# Designing a nanobody against a monooxygenase domain protein

The starting design is a nanobody that sits across a helical stretch and a neighboring strand of its target, an antibiotic biosynthesis monooxygenase domain protein from Leadbettera azotonutricia. All structures and changes in binding described here come from computation, and none from measurement.

Target sequence: MKPCSCLLYLFSMLIRYNTAITLIRKDYMVKVIATNYLNPDKAKDAEPIFRELIAATRKEKGCIEYRLFKKNGEPGVYVFIEEWESQPILDKHMASEHFTRLIPQIDKFKIKDMGVQILEEFK

Starting nanobody: QVQLVESGGGLVQAGGSLRLSCAASGFISSSAVLRWYRQAPGKEREWVAAITRRDGSAYYADSVKGRFTISRDNAKNTVYLQMNSLKPEDTAVYYCNVFQLTRANRLKSYWGQGTQVTVSA

In silico complex, binder last:
């Protein structure tokens, strides 16, 4: 049976439709800047807990970057710079054993809630 | 404003089962993490289980793996903790928790008032 012109057209449309669906479904990376505001007098006691969190987090599937910085000139201010393969991957990080165990321990040192910036790359 | 109400606690003999429920009201993000914690008398509050609201991925503390199951019903904004094979060391106040990003771009925990679970020998 020879395909007619309209069957070839329909097949071509299905290929283009699947390509468009694939592009629409493409997950994008999630960039996070998370600022922790700790009591400066106690912040050093939180550092071992941060180290354990960092080590466990870097082993997670879909963790692209997870680095902690001390903000120059602002004692007690610690900034995470993070990158994740997708939002669902970031959700799983926040539900992980190490996060749910360790973050409440770090929270004891905080003087206010963590500030979070979720960014999308400009391309 | 998020409010959380736990229920289902009580007294049960070792080896028994209980099912805890937590009804959430207010705005709950699709990215929220729903969690259970517990606090025994004279001890620090400890994490028990977590579930992602979006896709239902569940995580457990080692002390409860294989015995406890966390689940959620997004239509009812409710999280559950099925507790099987209970031990006296599971005796604690159990707290429901929602962890999410606020509209002010702050990661915040919301806590319920807790429900008592007592496991007798």

Residues are numbered sequentially along each chain, without an antibody numbering scheme. The nanobody's CDR1 and CDR2 loops cover the target's helical stretch from Gln87 to Ala95, and its framework reaches target Glu97, Thr100 and Lys108. CDR3 pairs backbone to backbone with target Met114 and Val116. Each design adds nanobody substitutions to the running best, initially the starting design, and is compared with it.

## The helical face

What happens with S31V and Y59R? Ser31 in CDR1 hydrogen-bonds to target Gln87, and Tyr59 in CDR2 rests on target Ala95 and Ser96. The calculation strongly disfavors the pair and finds no reliable binding arrangement. Valine cannot make serine's side-chain hydrogen bond, and arginine replaces a flat ring with a flexible, charged chain, so either could be responsible.

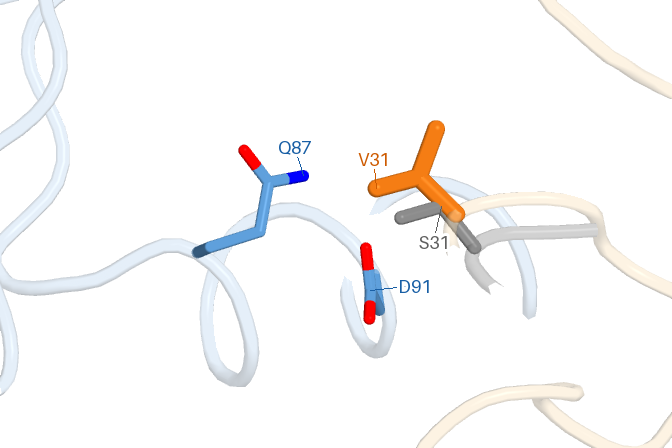
S31V near target Gln87 and Asp91, with the old side chain in gray, the new one in orange and target residues in blue. Throughout, dashed lines are the polar contacts of just the one model drawn; the text follows the consensus of the predictions, so the two can differ.

How do V33W and R106H fare? Val33 in CDR1 lies against target Met94 and Ala95. Arg106 in CDR3 touches target Asp113 and hydrogen-bonds to its backbone, close to the like charge of target Lys112. The pair is predicted to be harmless but no real help, and the running best stays. Trp33 adds contact with target Asp91, while His106 lies on target Asp113 and Gly115 without the hydrogen bond. Nanobody Tyr37, Trp47 and Ala50 lose contacts, so gains and losses may cancel.

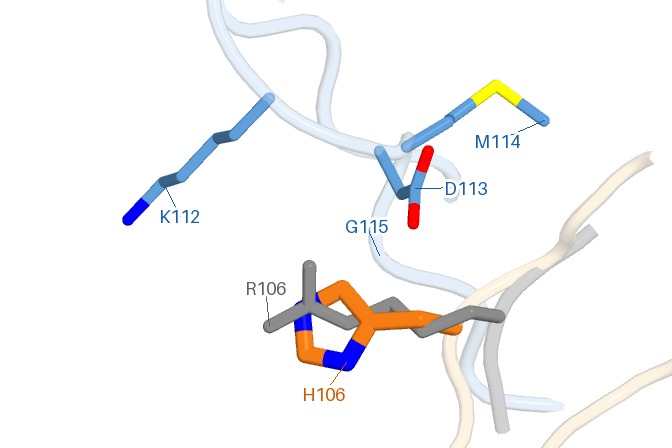
R106H beside target Lys112, Asp113, Met114 and Gly115.

What about V33D with S57R? Val33 covers target Met94 and Ala95, and Ser57 in CDR2 touches target Lys92. This design is computed to be highly unfavorable, with no dependable model of the complex. Aspartate would put a charge against a nonpolar patch and arginine a positive charge beside lysine, both plausible costs.

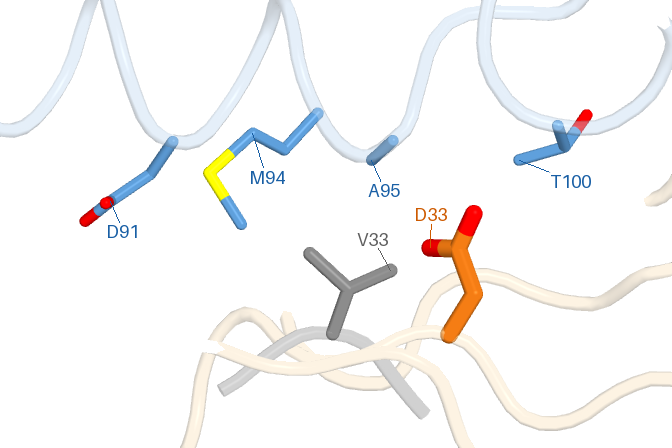
V33D among target Asp91, Met94, Ala95 and Thr100.

What follows from R35Y and R54K? Arg35 in CDR1 leans on target Thr100, and Arg54 in CDR2 forms a salt bridge with target Asp91. Predicted binding is much weaker, and the nanobody's placement becomes uncertain. A rigid tyrosine may not fit where arginine bends, or the shorter lysine may reach Asp91 poorly despite keeping the charge.

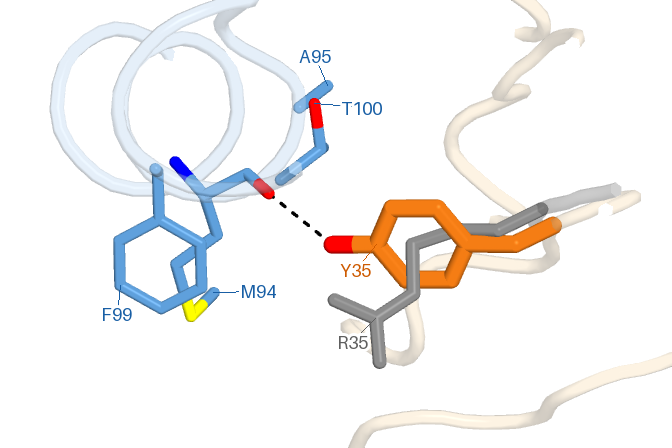
R35Y near target Met94, Ala95, Phe99 and Thr100.

## CDR3 and the target's strand

How does the interface respond to S31A and L107V? Ser31 bonds to target Gln87. Leu107 in CDR3 packs against target Met94, Met114 and Val116 and shares a backbone hydrogen bond with Met114. The pair is predicted to be harmful. Ala31 loses its hydrogen bond and only grazes target Asp91 and Met94, while Val107 keeps the backbone bond but falls short of Met94. Both smaller side chains probably leave the fit looser.

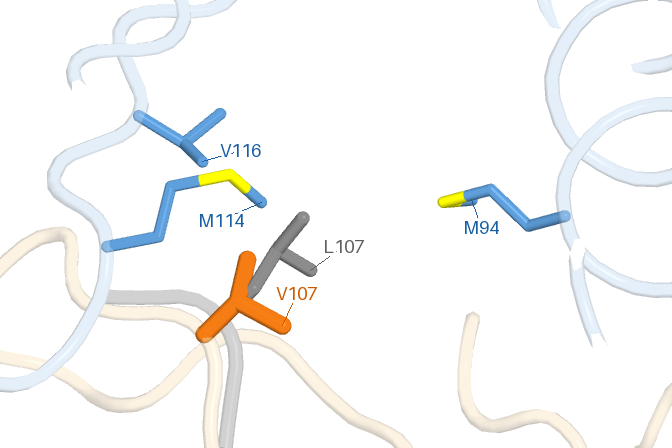
L107V beside target Met94, Met114 and Val116.

What do L101E and S109D do in CDR3? Leu101 touches target Val116, and Ser109 has no steady partner on the target. The calculation favors this design, which becomes the running best. Glu101 still lies against Val116, as glutamate's short hydrocarbon stem allows. Asp109, however, sits near the like charge of target Asp107, and nanobody Tyr37 and Glu44 lose their bonds to target Thr100 and Lys108, respectively. These contacts do not explain the gain.

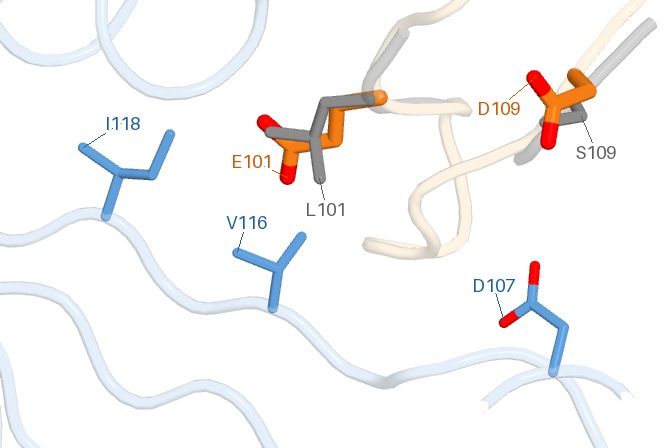
L101E and S109D with target Asp107, Val116 and Ile118.

What happens on adding A104E and L107M, also in CDR3? Ala104 makes no lasting target contact. Leu107 now touches target Met94 and Val116, with its backbone bonded to target Met114. Predicted binding is stronger, so both substitutions join the running best. Glu104 likewise has no steady partner, while Met107 keeps the backbone bond and packs against Met114 and Val116. Flexible, unbranched methionine may follow this surface better, though its effect cannot be separated from that of Glu104.

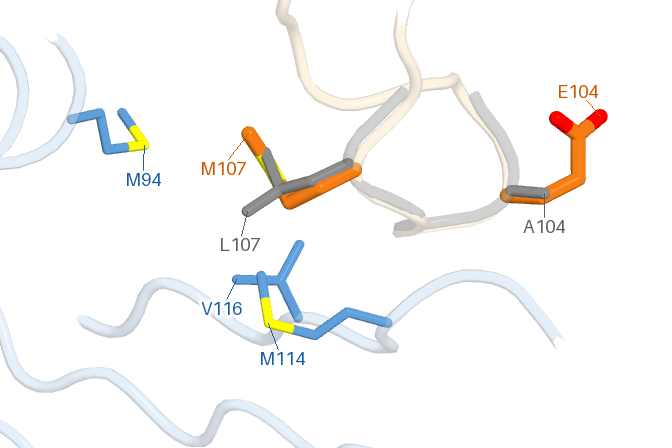
L107M and A104E with target Met94, Met114 and Val116.

## Around target Lys92 and Met94

How do V33I and T52K turn out? Val33 contacts target Met94 and Ala95, and Thr52 in CDR2 lies against target Asp91 and Lys92. The result is computed to be very unfavorable, and no trustworthy bound structure emerges. Isoleucine is a modest change where tryptophan was accommodated, so suspicion falls more on the long, positive Lys52 beside target Lys92, although the branching of Ile33 could also matter.

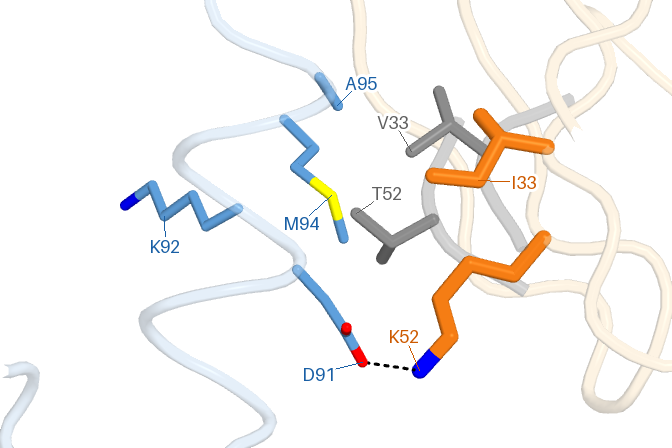
V33I and T52K among target Asp91, Lys92, Met94 and Ala95.

What comes of S57Q with M107W? Ser57 touches target Lys92, and Met107 lies on target Met114 and Val116. The pair is predicted to be very harmful. Gln57 finds no steady contact, while Trp107 keeps the backbone bond and packs on target Met94 and Val116. New contacts appear elsewhere, but nanobody Ser31 loses its bond to target Gln87 and nanobody Asp55 its salt bridge to target Lys92. The larger side chains may shift the nanobody away from these polar partners.

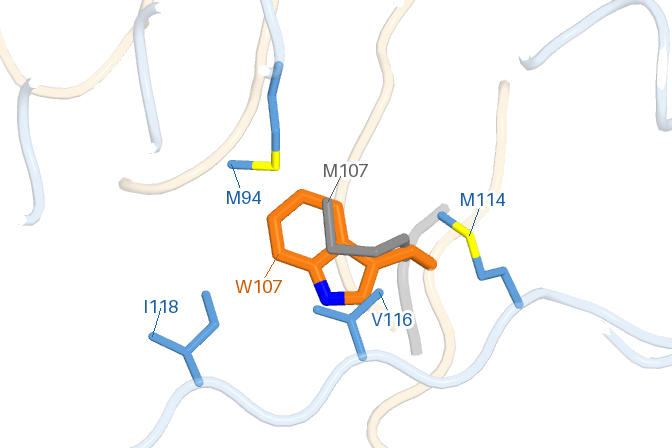
M107W near target Met94, Met114, Val116 and Ile118.

What is the effect of D55Y and F99L? Asp55 in CDR2 pairs with the charge of target Lys92, and the nanobody's Phe99 in CDR3 packs against the target's Met94 and Phe99. The calculation disfavors this design heavily and cannot place it with confidence. Tyrosine cannot form the salt bridge, and leucine offers less surface than an aromatic ring, so either the polar or the nonpolar loss could be decisive.

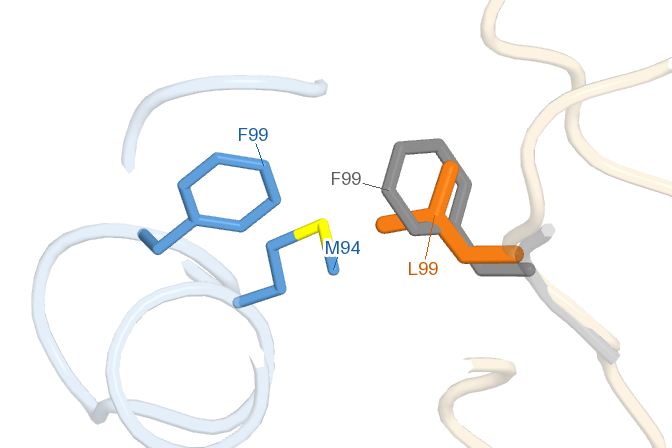
Nanobody F99L beside the target's Met94 and Phe99.

## Around target Gln87 and Asp91

How do S31T and A50G compare with the running best? Ser31 hydrogen-bonds to target Gln87, and Ala50 in CDR2 touches target Ala95. Predicted binding is weaker. Thr31 touches Gln87 without bonding to it, and Gly50 loses steady contact, although nanobody Ser57 gains a hydrogen bond to target Lys92. Threonine's extra methyl may misalign its hydroxyl, while glycine probably leaves a small gap.

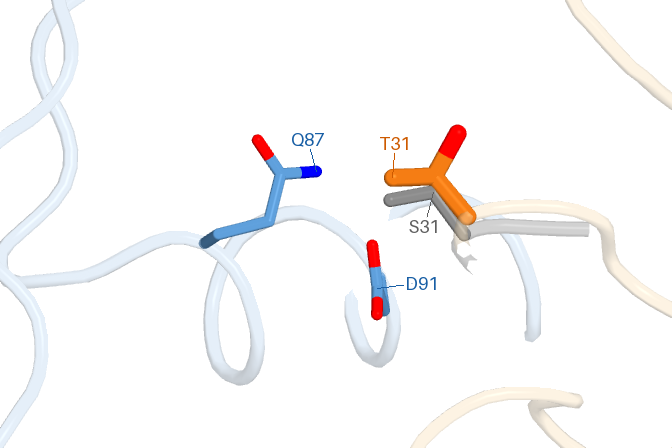
S31T near target Gln87 and Asp91.

What changes with T52G and N105Q? Thr52 rests on target Asp91 and Lys92, and Asn105 in CDR3 makes a backbone hydrogen bond with target Val116. The pair is strongly disfavored by the calculation. Gln105 preserves that bond, but Gly52 merely brushes target Ala95, and nanobody Ser31, Ala50 and Ser57 lose their contacts. Removing threonine's side chain may unsettle CDR2, though a cost from Gln105 remains possible.

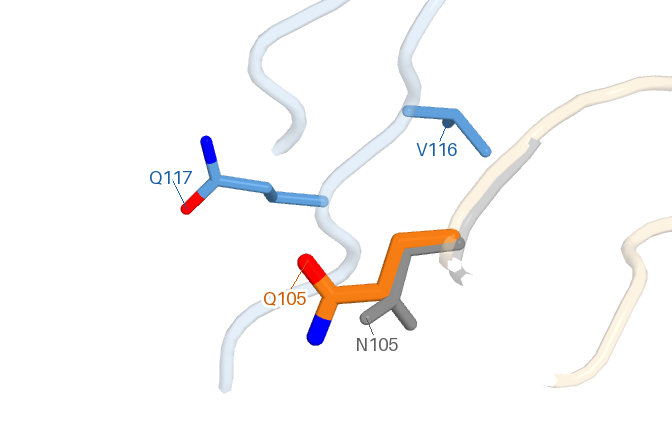
N105Q beside target Val116 and Gln117.

What about R54I and S57G, both in CDR2? Arg54 lies on target Pro88 and forms the salt bridge to target Asp91, while Ser57 touches target Lys92. Together they are predicted to be very harmful. Neither new residue holds a steady contact, though nanobody Tyr59 now reaches Lys92. Losing the salt bridge is a likely cost, and glycine may also loosen the loop.

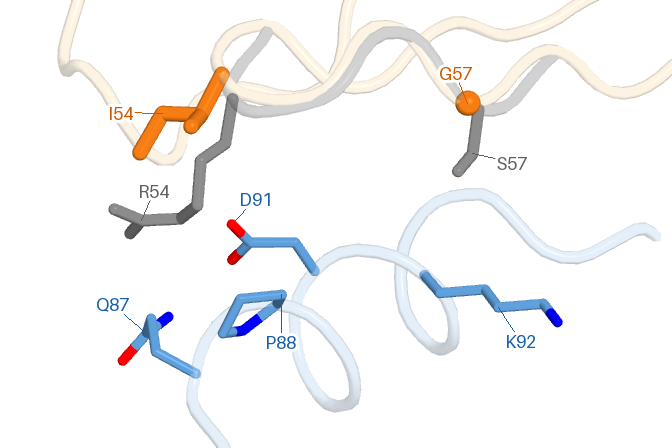
R54I and S57G with target Gln87, Pro88, Asp91 and Lys92.

## The strand edge and the helix surface

How does CDR3 take N105M and M107F? Asn105 and Met107 bond through their backbones to target Val116 and Met114, respectively, and Met107 packs against both. Predicted binding is far weaker. Both backbone bonds survive, and Phe107 even adds contact with target Met94, so the contacts offer no clear explanation. A rigid ring may fit poorly at 107, or asparagine at 105 may help shape the loop.

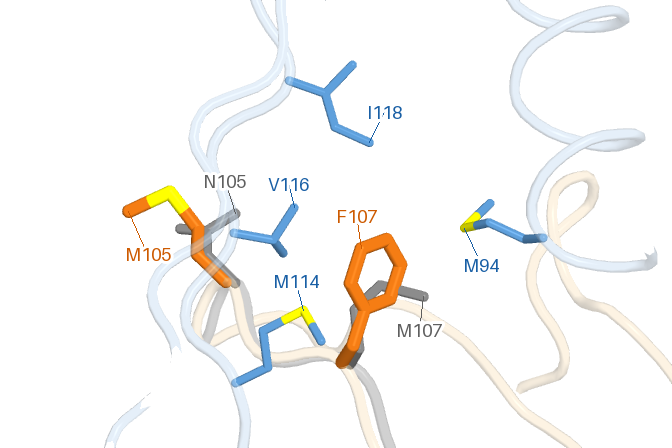
M107F and N105M with target Met94, Met114, Val116 and Ile118.

What happens when A50V accompanies Y59R? Ala50 and Tyr59 both touch target Ala95. The combination is computed to be unfavorable. Val50 stays on Ala95, but Arg59 moves to target Ser96. Nanobody Trp47 loses contact with target Glu97, and nanobody Phe99 with target Met94, suggesting that the new side chains disturb the close fit along the helix.

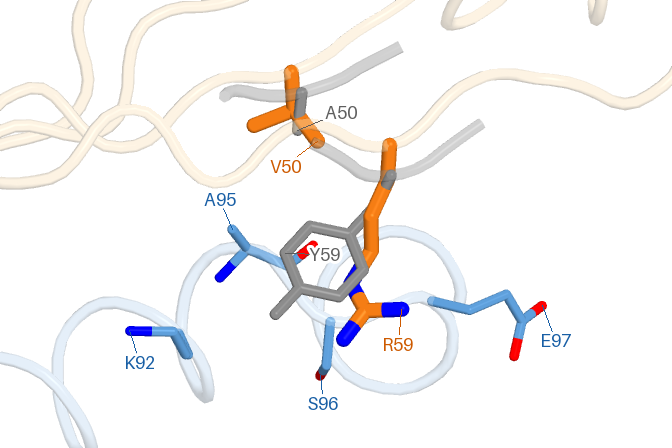
Y59R and A50V near target Lys92, Ala95, Ser96 and Glu97.

How do S31G and Y59W do? Ser31 bonds to target Gln87, and Tyr59 rests on target Ala95. The calculation disfavors them. Trp59 spans target Lys92 and Ala95, while Gly31 makes only glancing contact with target Asp91 and Met94. The missing hydrogen bond is a plausible cause, consistent with the other replacements of Ser31, though each came with a second substitution.

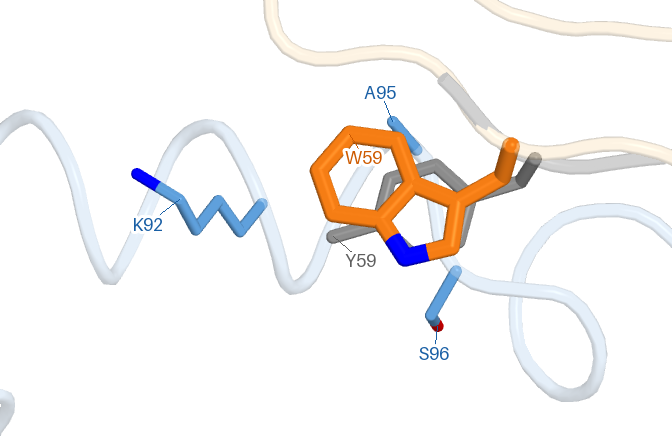
Y59W beside target Lys92, Ala95 and Ser96.

What results from R54Y with E101V? Arg54 contacts target Pro88 and pairs with target Asp91, and Glu101 lies against target Val116. The pair is predicted to be harmful. Tyr54 packs on target Arg25 and Pro88, and Val101 still touches Val116, but nanobody Trp47 and Ala50 lose contacts. Ring packing probably does not repay the lost salt bridge, and removing the charge at 101 may also count.

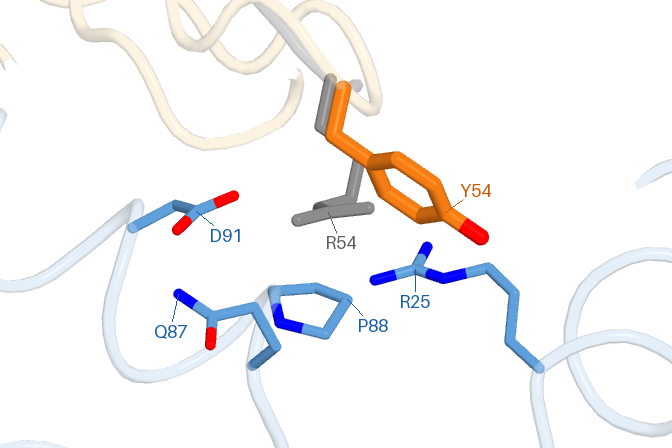
R54Y among target Arg25, Gln87, Pro88 and Asp91.

## The resulting interface

The best design overall carries L101E, A104E, L107M and S109D, all in CDR3. Its complex is modelled with confidence, and its predicted binding is much stronger than that of the starting design.

Final nanobody: QVQLVESGGGLVQAGGSLRLSCAASGFISSSAVLRWYRQAPGKEREWVAAITRRDGSAYYADSVKGRFTISRDNAKNTVYLQMNSLKPEDTAVYYCNVFQETRENRMKDYWGQGTQVTVSA

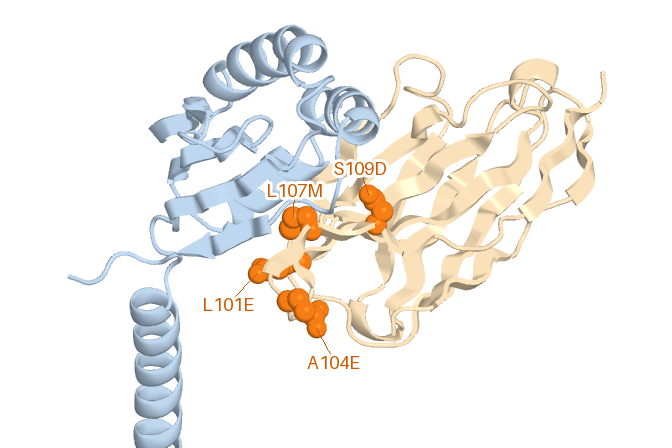
The whole final complex, with the target in pale blue, the nanobody in pale orange and the side chains that differ from the start as orange spheres.

## What this target wants from a binder

Because the substitutions came in pairs, preferences at single positions are inferences. Along the helical face, the predictions favor keeping the nanobody's polar partners: Ser31 for target Gln87, Arg54 for target Asp91 and Asp55 for target Lys92. They also favor the compact Thr52 and Ser57 beside these charges. The nonpolar patch at target Met94 and Ala95 suits nanobody Val33, Ala50, Tyr59 and Phe99, with tryptophan tolerated at 33 in one combination. Framework Trp47 extends the contact to target Glu97 and Thr100.

At the strand, the predictions favor backbone pairing of nanobody Asn105 and Met107 with target Val116 and Met114, and a flexible, nonpolar side chain at 107. Acidic residues at nanobody positions 101, 104 and 109 belong to the favored design, although no new salt bridge accounts for them.

The calculations argue against a charge at nanobody position 33, positive or larger side chains near target Lys92, glycine in place of contacting residues, and aromatic rings at nanobody position 107. Here, added packing does not by itself mean stronger predicted binding, particularly when a hydrogen bond or salt bridge along the helix is given up.